# Substitutions in a nanobody against a bacterial Holliday junction resolvase

The nanobody covered a surface of the Holliday junction resolvase made up of a helix, neighboring strands and a loop near the C-terminus, where hydrophobic side chains lay among charged ones. All structures and outcomes described here were computed, and none was measured in an experiment.

Target sequence: MNAKRKGTRNEHRSRRLLETAGYCVTRAAGSLGAWDLIGVSATDFVLVQCKSNRAPAPAERETLAAFPCPANCKRLVHVWHDRQRWPEVREL

Starting nanobody (VHH): QVQLQESGGGLVQAGGSLRLSCAASGRTSRIAEMGWFRQAPGTEREFVAAIEWNGGRTYYADSVKGRFTISIDKAKNTVYLQMNSLKPEDTAVYYCAALTITASGLGPTYWGQGTQVTVSS

Predicted starting complex, target first:
């Protein structure tokens, strides 16, 4: 469980937050598998990687930041720390 | 881009009640949740309660379940914390907070200035 790339609990928490903010959300897979979640609204997209306790390593961060997406798409990292209700959100 | 103004703190005897209010202004369209955190001297700030801006689902720290109730008046952009059966352990500065999702490009969380709650035995 703890060795999995994706923290299933923290992904669910992030999914709920995005849904509350007005996005339809799905898990990323295939060629989008660098990301954990995709959120879609009427006007924009978000790509989200969920992390537990630490930000992505520099090489991983560079890969995520370079991921191609249109102008109305945002690249986000949600860093979940123990004892916090809300994640630290970083835009790449 | 979101400003938060708390009110309602004060001194109360153990077993008493207080209601805190937090008014949000500015760019409130991207608020996901609002909530309350508290910090007693010599401790880390801790989560107390939160409410989803839409849908109204609530979340509570174990130490306050059954005693505190969070609610929202969206027409006034205001969140309330009704605190009943107060104990000396509830003494802290209470901070209103708003979590936003990518709304303004700054941090995702906005904080109020805090309001002191003191519960005497």
């Amino acid at each position: 469980m703890n060795a999995k790339r994706k923290g299933t609990r923290n992904e669910h928490r992030s999914r709920r937050l995005l849904e509350t903010a007005g996005y339809c959300v799905t898990r990323a897979a295939g060629s989008l598998g660098a990301w954990d979640l995709i959120g879609v609204s009427a006007t924009d997209f978000v790509l989200v990687q969920c992390k537990s306790n630490r930000a992505p390593a520099p090489a991983e961060r560079e890969t995520l930041a370079a991921f191609p997406c249109p102008a109305n798409c945002k690249r986000l990292v949600h860093v979940w720390h123990d004892r916090q209700r809300w994640p630290e959100v970083r835009e790449l | 881009q979101v400003q938060l103004q708390e009110s309602g703190g004060g001194l109360v005897q153990a077993g008493g009640s207080l209601r805190l209010s937090c008014a949000a202004s500015g760019r409130t369209s991207r608020i996901a949740e609002m909530g309350w955190f508290r910090q007693a001297p010599g401790t880390e700030r801790e989560f107390v309660a939160a409410i989803e801006w839409n849908g109204g689902r609530t979340y509570y720290a174990d130490s306050v379940k059954g005693r505190f109730t969070i609610s929202i008046d969206k027409a006034k952009n205001t969140v309330y914390l009704q605190m009943n059966s107060l104990k000396p352990e509830d003494t802290a500065v209470y901070y209103c907070a708003a979590l936003t999702i990518t709304a303004s490009g700054l941090g995702p969380t906005y904080w109020g200035q805090g309001t002191q709650v003191t519960v005497s035995s």

Residues were numbered sequentially along each chain, without an antibody numbering scheme.

At the start, binder E33, F37, A97, L99 and T109 surrounded target W86. Salt bridges joined binder R30 to target D44, binder E33 to target R85, and binder E52 to target R16. Each variant was made from the working design, meaning the best design up to that point.

## Variant 1: R57T and Y59L

Upon substitution of R57T and Y59L in CDR2, the complex was predicted to form less readily, so the starting design was kept. Binder R57 had sat near the like charge of target R16, and binder Y59 had rested against target R85. The variant could not be placed reliably. Losing the aromatic ring may have outweighed any relief of repulsion, but the two effects were not separated.

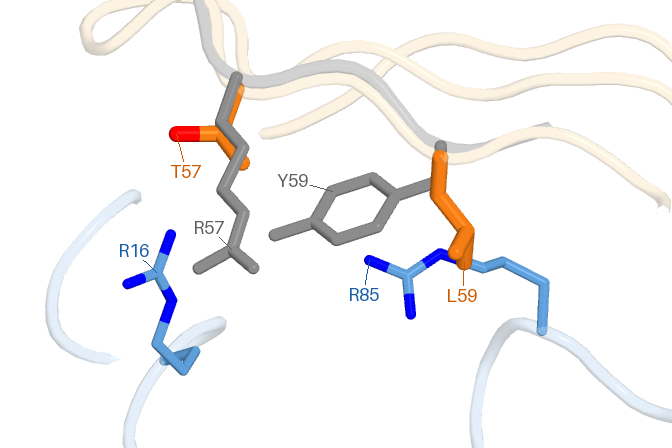
R57T and Y59L laid onto the earlier pose, with old side chains in gray, new ones in orange, and target R16 and R85 in blue. Here and below, any dashes link polar atoms that lie close in one sampled model; some don't hold up in repeat predictions, and the text doesn't count them.

## Variant 2: A50I and E52D

Due to A50I and E52D in CDR2, the modelled interaction was severely undermined, and both were dropped. Binder A50 had only grazed target R85 and W86, while E52 had reached target R16 and T20. No dependable binding mode emerged. Isoleucine may have crowded the target loop, and aspartate offered its charge on a shorter side chain.

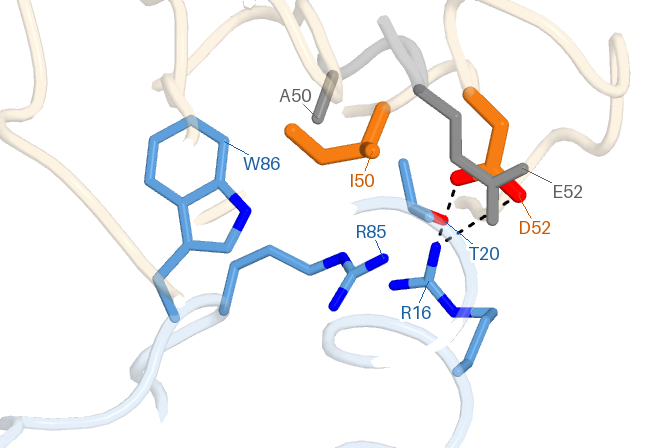
A50I and E52D with target R16, T20, R85 and W86.

## Variant 3: G55S, L99F and P108S

Owing to G55S, L99F and P108S, the predicted complex strengthened, and this became the working design. In CDR3, F99 kept leucine's contacts with target L17 and W86 and added target P87, while S108 gave up proline's packing against target V89. In CDR2, S55 brushed target R16, where glycine had made no lasting contact. The larger ring plausibly filled the hydrophobic patch better, although its share of the gain was not isolated.

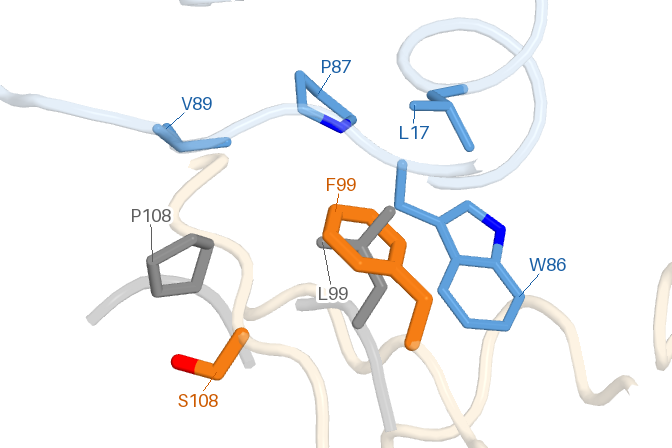
L99F and P108S with target L17, W86, P87 and V89.

## Variant 4: I101P and T109V

Upon introduction of I101P and T109V in CDR3, the complex was predicted to form far more readily, and both were carried forward. Binder I101 had leaned on target A21. Proline also reached target L17 and L18, and its backbone hydrogen-bonded to target H78. Binder V109 lay against target W86, as threonine had.

Elsewhere, binder R30 gained contacts with target A21 and S41, and binder F37 lost contact with target R85. Proline may have stiffened the loop in a fitting shape, and valine may have suited the tryptophan ring better than a polar side chain.

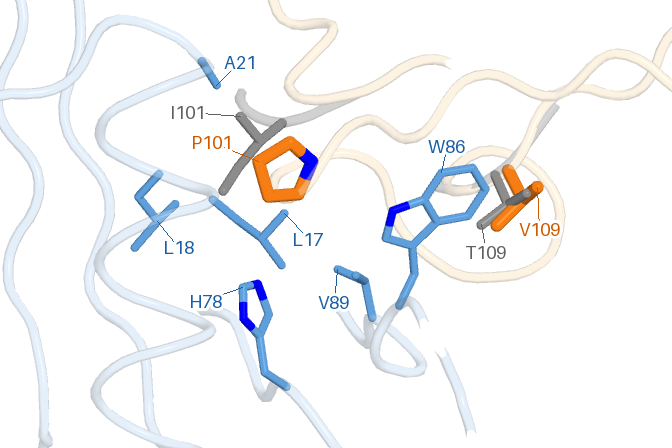
I101P and T109V with target L17, L18, A21, H78 and W86, the old binder laid onto the new pose.

## Variant 5: F99D and P101A

Due to F99D and P101A, the computed interaction was badly undermined, and the working design stood. Together these CDR3 residues had covered target L17, L18, A21, W86, P87 and V89. The variant had no trustworthy pose. It probably suffered from bringing a charge to a nonpolar patch while also giving up the proline ring.

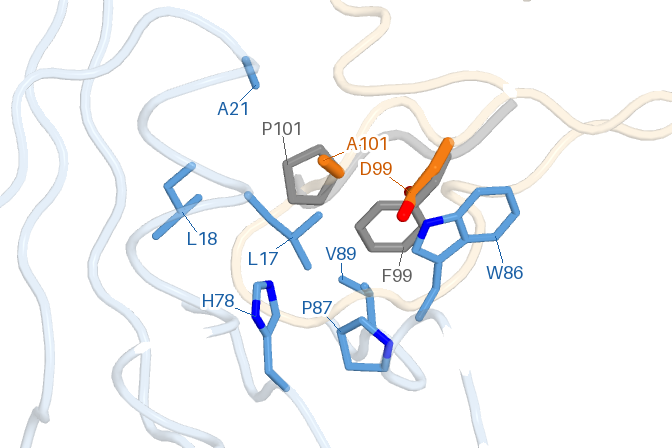
F99D and P101A laid onto the earlier pose, with target L17, L18, A21, W86, P87 and V89.

## Variant 6: E33L, E52L and F99Y

Owing to E33L, E52L and F99Y, the modelled complex weakened greatly, and none was kept. Binder E33 in CDR1 had paired with target R85 and hydrogen-bonded to target W86, while binder E52 had paired with target R16. Leucine could supply none of these bonds, a likely reason that no reliable pose was found. The effect of the added hydroxyl at position 99 remained unknown.

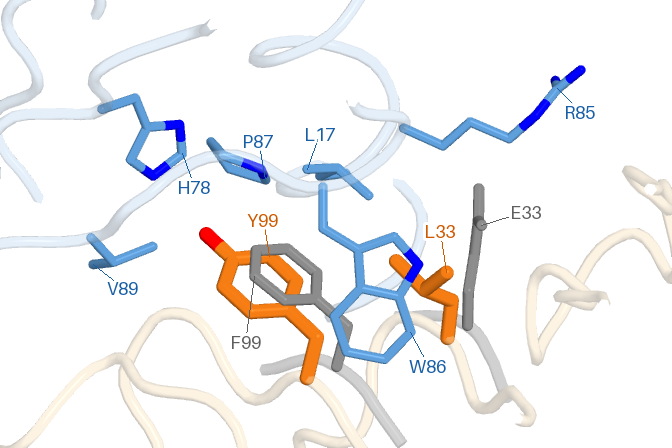
F99Y and E33L with target L17, H78, R85, W86, P87 and V89.

## Variant 7: E33M and G105Y

Upon substitution of E33M and G105Y, the complex was expected to form far less readily, and the variant was set aside. The nanobody adopted a different pose, with M33 against target C24 and T26 instead of L17, R85 and W86. In CDR3, G105 had shared a backbone hydrogen bond with target V89, whereas Y105 found no stable partner. Either the lost charge or the bulk replacing glycine could have displaced the binder.

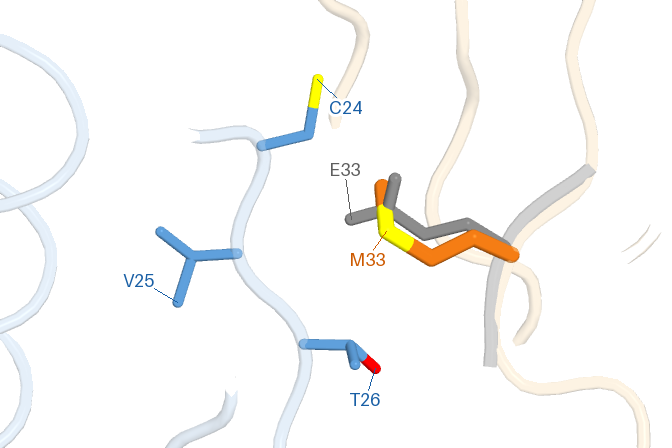
E33M with target C24, V25 and T26, the old binder laid onto the new pose.

## Variant 8: Y59F and S104T

With Y59F and S104T, the predicted interaction was essentially undisturbed, and the working design was left as it was. Binder F59 still lay against target R85, suggesting that the tyrosine hydroxyl mattered little. In CDR3, S104 had contacted target R90 and E91, while T104 only skimmed target K74 and E91.

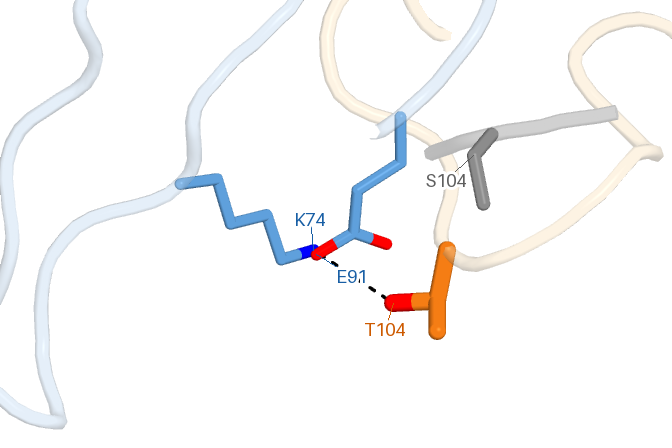
S104T with target K74 and E91, the old binder laid onto the new pose.

## Variant 9: R30H and P101L

Owing to R30H and P101L, the computed complex weakened sharply, and neither was retained. In CDR1, R30 had supplemented its salt bridge with hydrogen bonds to target Y23, S41 and the A21 backbone. Histidine held none of these. Binder L101 kept only target A21 among proline's partners. The pose shifted, and binder A32 lost target L17 and T20, which suggested a looser hold on the helix.

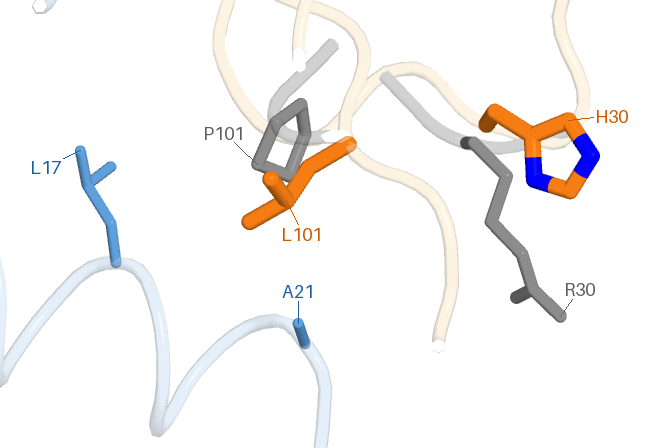
P101L and R30H with target L17 and A21, the old binder laid onto the new pose.

## Variant 10: R30Y and E52D

Upon introduction of R30Y and E52D, the complex was predicted to form less readily, and both were discarded. Binder Y30 lay against target Y23 and hydrogen-bonded to target D44, but lacked arginine's salt bridge and its bonds to target A21 and S41. Binder D52 remained paired with target R16, which binder E33 now also reached. Tyrosine thus looked like a partial replacement, though the shorter acid may have contributed to the loss.

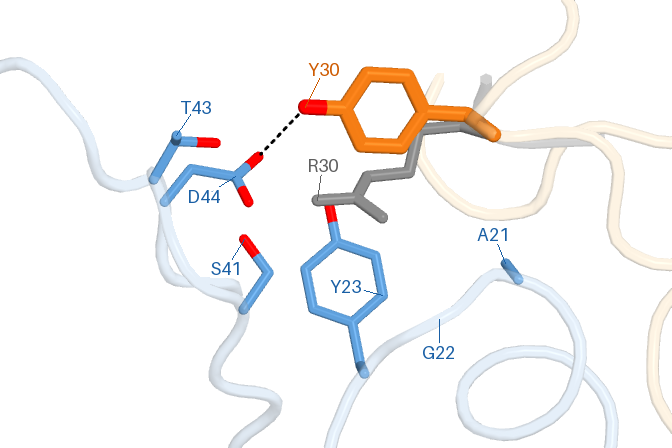
R30Y with target A21, Y23, S41 and D44.

## Variant 11: R30L and F99L

Due to R30L and F99L, the modelled interaction was heavily undermined, and the working design stayed. Binder L30 made no persistent contact, and L99 held target L17 and W86 but released P87 and V89. Binder A32 and E33 also lost their packing against target L17. The variant appeared to give up a polar anchor and hydrophobic coverage at once.

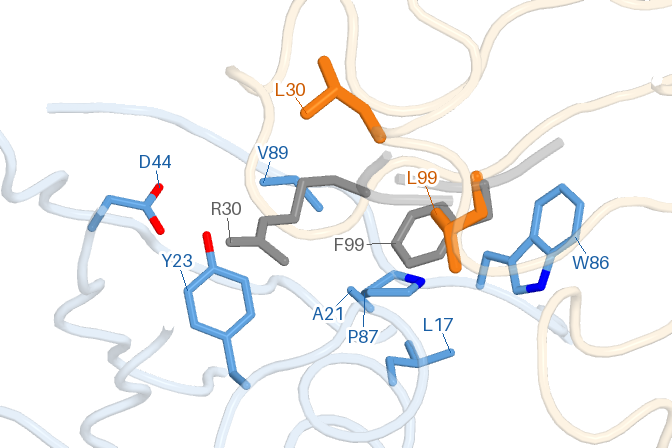
F99L and R30L with target L17, Y23, D44, W86, P87 and V89.

## Variant 12: R30M and V109F

Owing to R30M and V109F, the predicted complex became much weaker, and the pair was dropped. Binder M30 still touched target Y23, but without arginine's hydrogen bonds or salt bridge. Binder F109 kept target W86 and added P87. The lost polar network was a plausible cause, although crowding by the new ring could not be excluded.

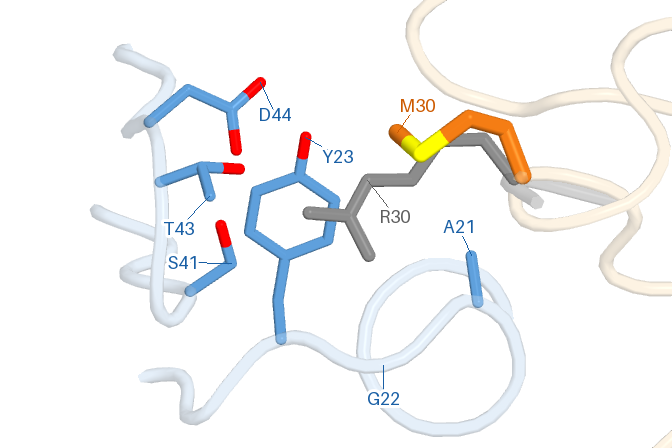
R30M with target A21, Y23, S41 and D44.

## Variant 13: E52P and F99W

Upon substitution of E52P and F99W, the complex was expected to form less readily, and neither was carried forward. Binder P52 lost the salt bridge to target R16 and scarcely reached target T20. Binder W99 added packing against target H78 and a hydrogen bond to the target P87 backbone. However, binder P101 lost its contacts with target L17 and H78, so the larger ring may have gained ground at its neighbor's expense.

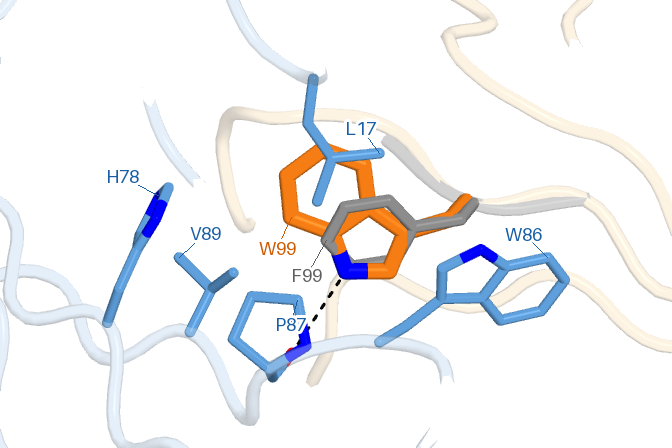
F99W with target L17, H78, W86, P87 and V89.

## Variant 14: A97V and T102Y

Due to A97V and T102Y in CDR3, the computed interaction was undermined, and the working design was unchanged. Binder V97 met target W86 as alanine had. Binder T102 had nestled against target Y23, V46 and L76, with a backbone hydrogen bond to target K74. Tyrosine merely rested against target K74 and L76, and binder G105 lost its backbone bond to target V89. The added bulk may have lifted CDR3 off the strands.

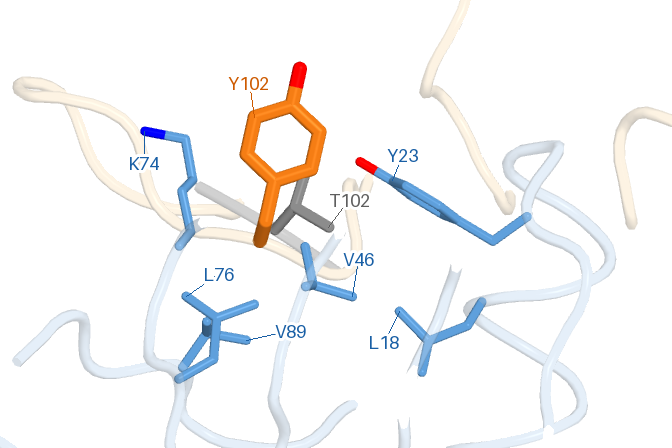
T102Y with target Y23, V46, K74, L76 and V89.

## Variant 15: R30T, F99D and P101A

Owing to R30T, F99D and P101A, the modelled complex weakened drastically, and the variant was discarded. It could not be positioned with confidence. Threonine was presumably too short to replace arginine around target Y23 and D44. Its own cost was unclear, because F99D and P101A had already produced a large loss without it.

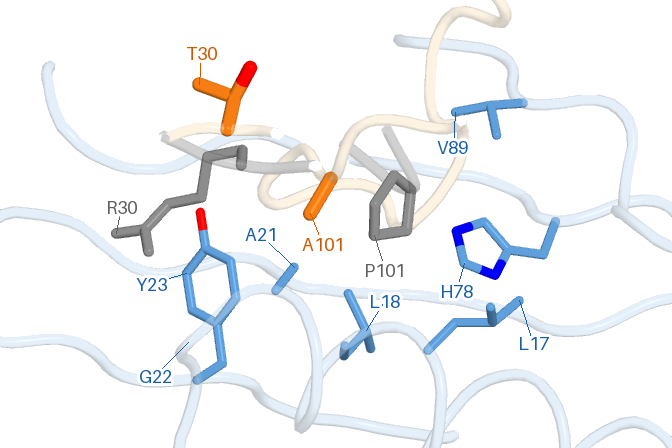
P101A and R30T laid onto the earlier pose, with target L17, L18, A21, Y23 and H78.

## Variant 16: A32Y, T102D and S104D

Upon introduction of A32Y, T102D and S104D, the complex was predicted to form far less readily, and none was kept. In CDR1, A32 had fitted against target L17, T20 and A21, where tyrosine may have lacked room. In the earlier pose, binder D102 would have faced the hydrophobic target V46 and L76, and D104 the acidic target E91. With no credible pose for the variant, these explanations remained tentative.

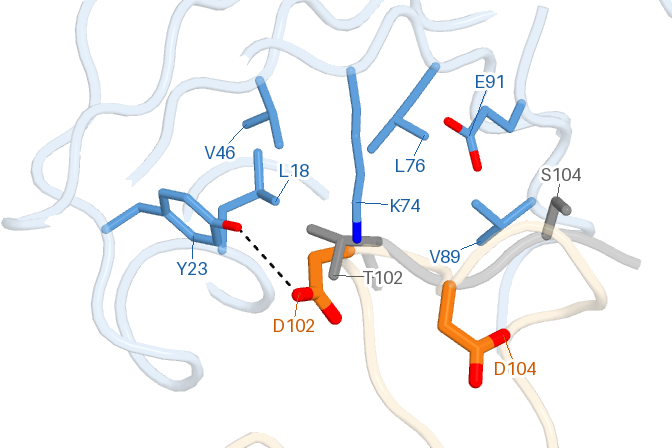
T102D and S104D with target Y23, V46, K74, L76 and E91.

## Variant 17: M34I and L106N

Due to M34I and L106N, the predicted interaction was reinforced, and both entered the working design. In CDR1, M34 had lightly brushed target W86, whereas isoleucine made no consistent contact. Position 106 in CDR3 had no stable target partner before or after. The contacts did not explain the gain.

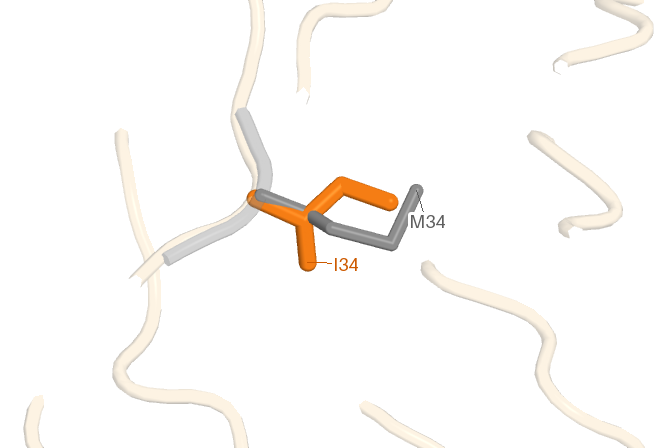
M34I, with no target residue close enough to be drawn.

## The final design

The best design overall carried M34I, G55S, L99F, I101P, L106N, P108S and T109V. It was predicted to bind far better than the starting nanobody, and its interface was modelled with confidence.

Final sequence: QVQLQESGGGLVQAGGSLRLSCAASGRTSRIAEIGWFRQAPGTEREFVAAIEWNSGRTYYADSVKGRFTISIDKAKNTVYLQMNSLKPEDTAVYYCAAFTPTASGNGSVYWGQGTQVTVSS

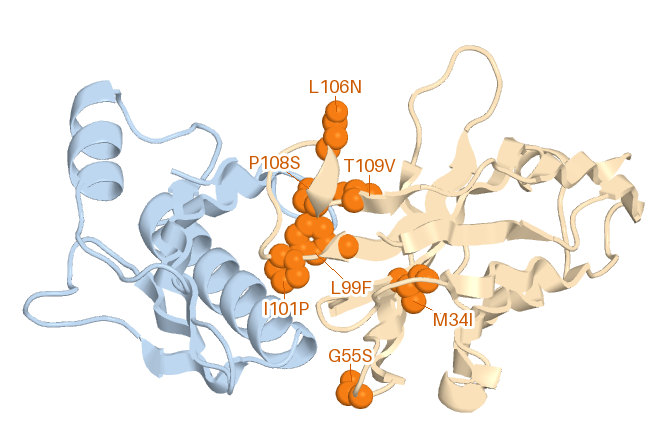
The whole final complex, with the target in pale blue, the binder in pale orange and side chains that differ from the start as orange spheres.

## What the predictions favored

The predictions favored a hydrophobic CDR3 surface spanning target L17 and W86. This meant phenylalanine at binder position 99, proline at 101 against the helix, and compact nonpolar residues at 97 and 109. Small, uncharged residues at binder positions 102, 104 and 105 suited the target strands, with backbone hydrogen bonds to target K74 and V89.

Around this core, they favored long charged side chains: binder R30 facing target Y23, S41 and D44, binder E33 facing target R85 and W86, and binder E52 facing target R16. A small residue at binder position 32 fitted the helix, and either tyrosine or phenylalanine at 59 served against target R85.

The changes they disfavored included replacing binder R30, E33, E52 or P101, placing acids at 99, 102 or 104, and adding bulk at 32, 50, 102 or 105. Because substitutions always came in combination, these preferences for individual positions remained inferences.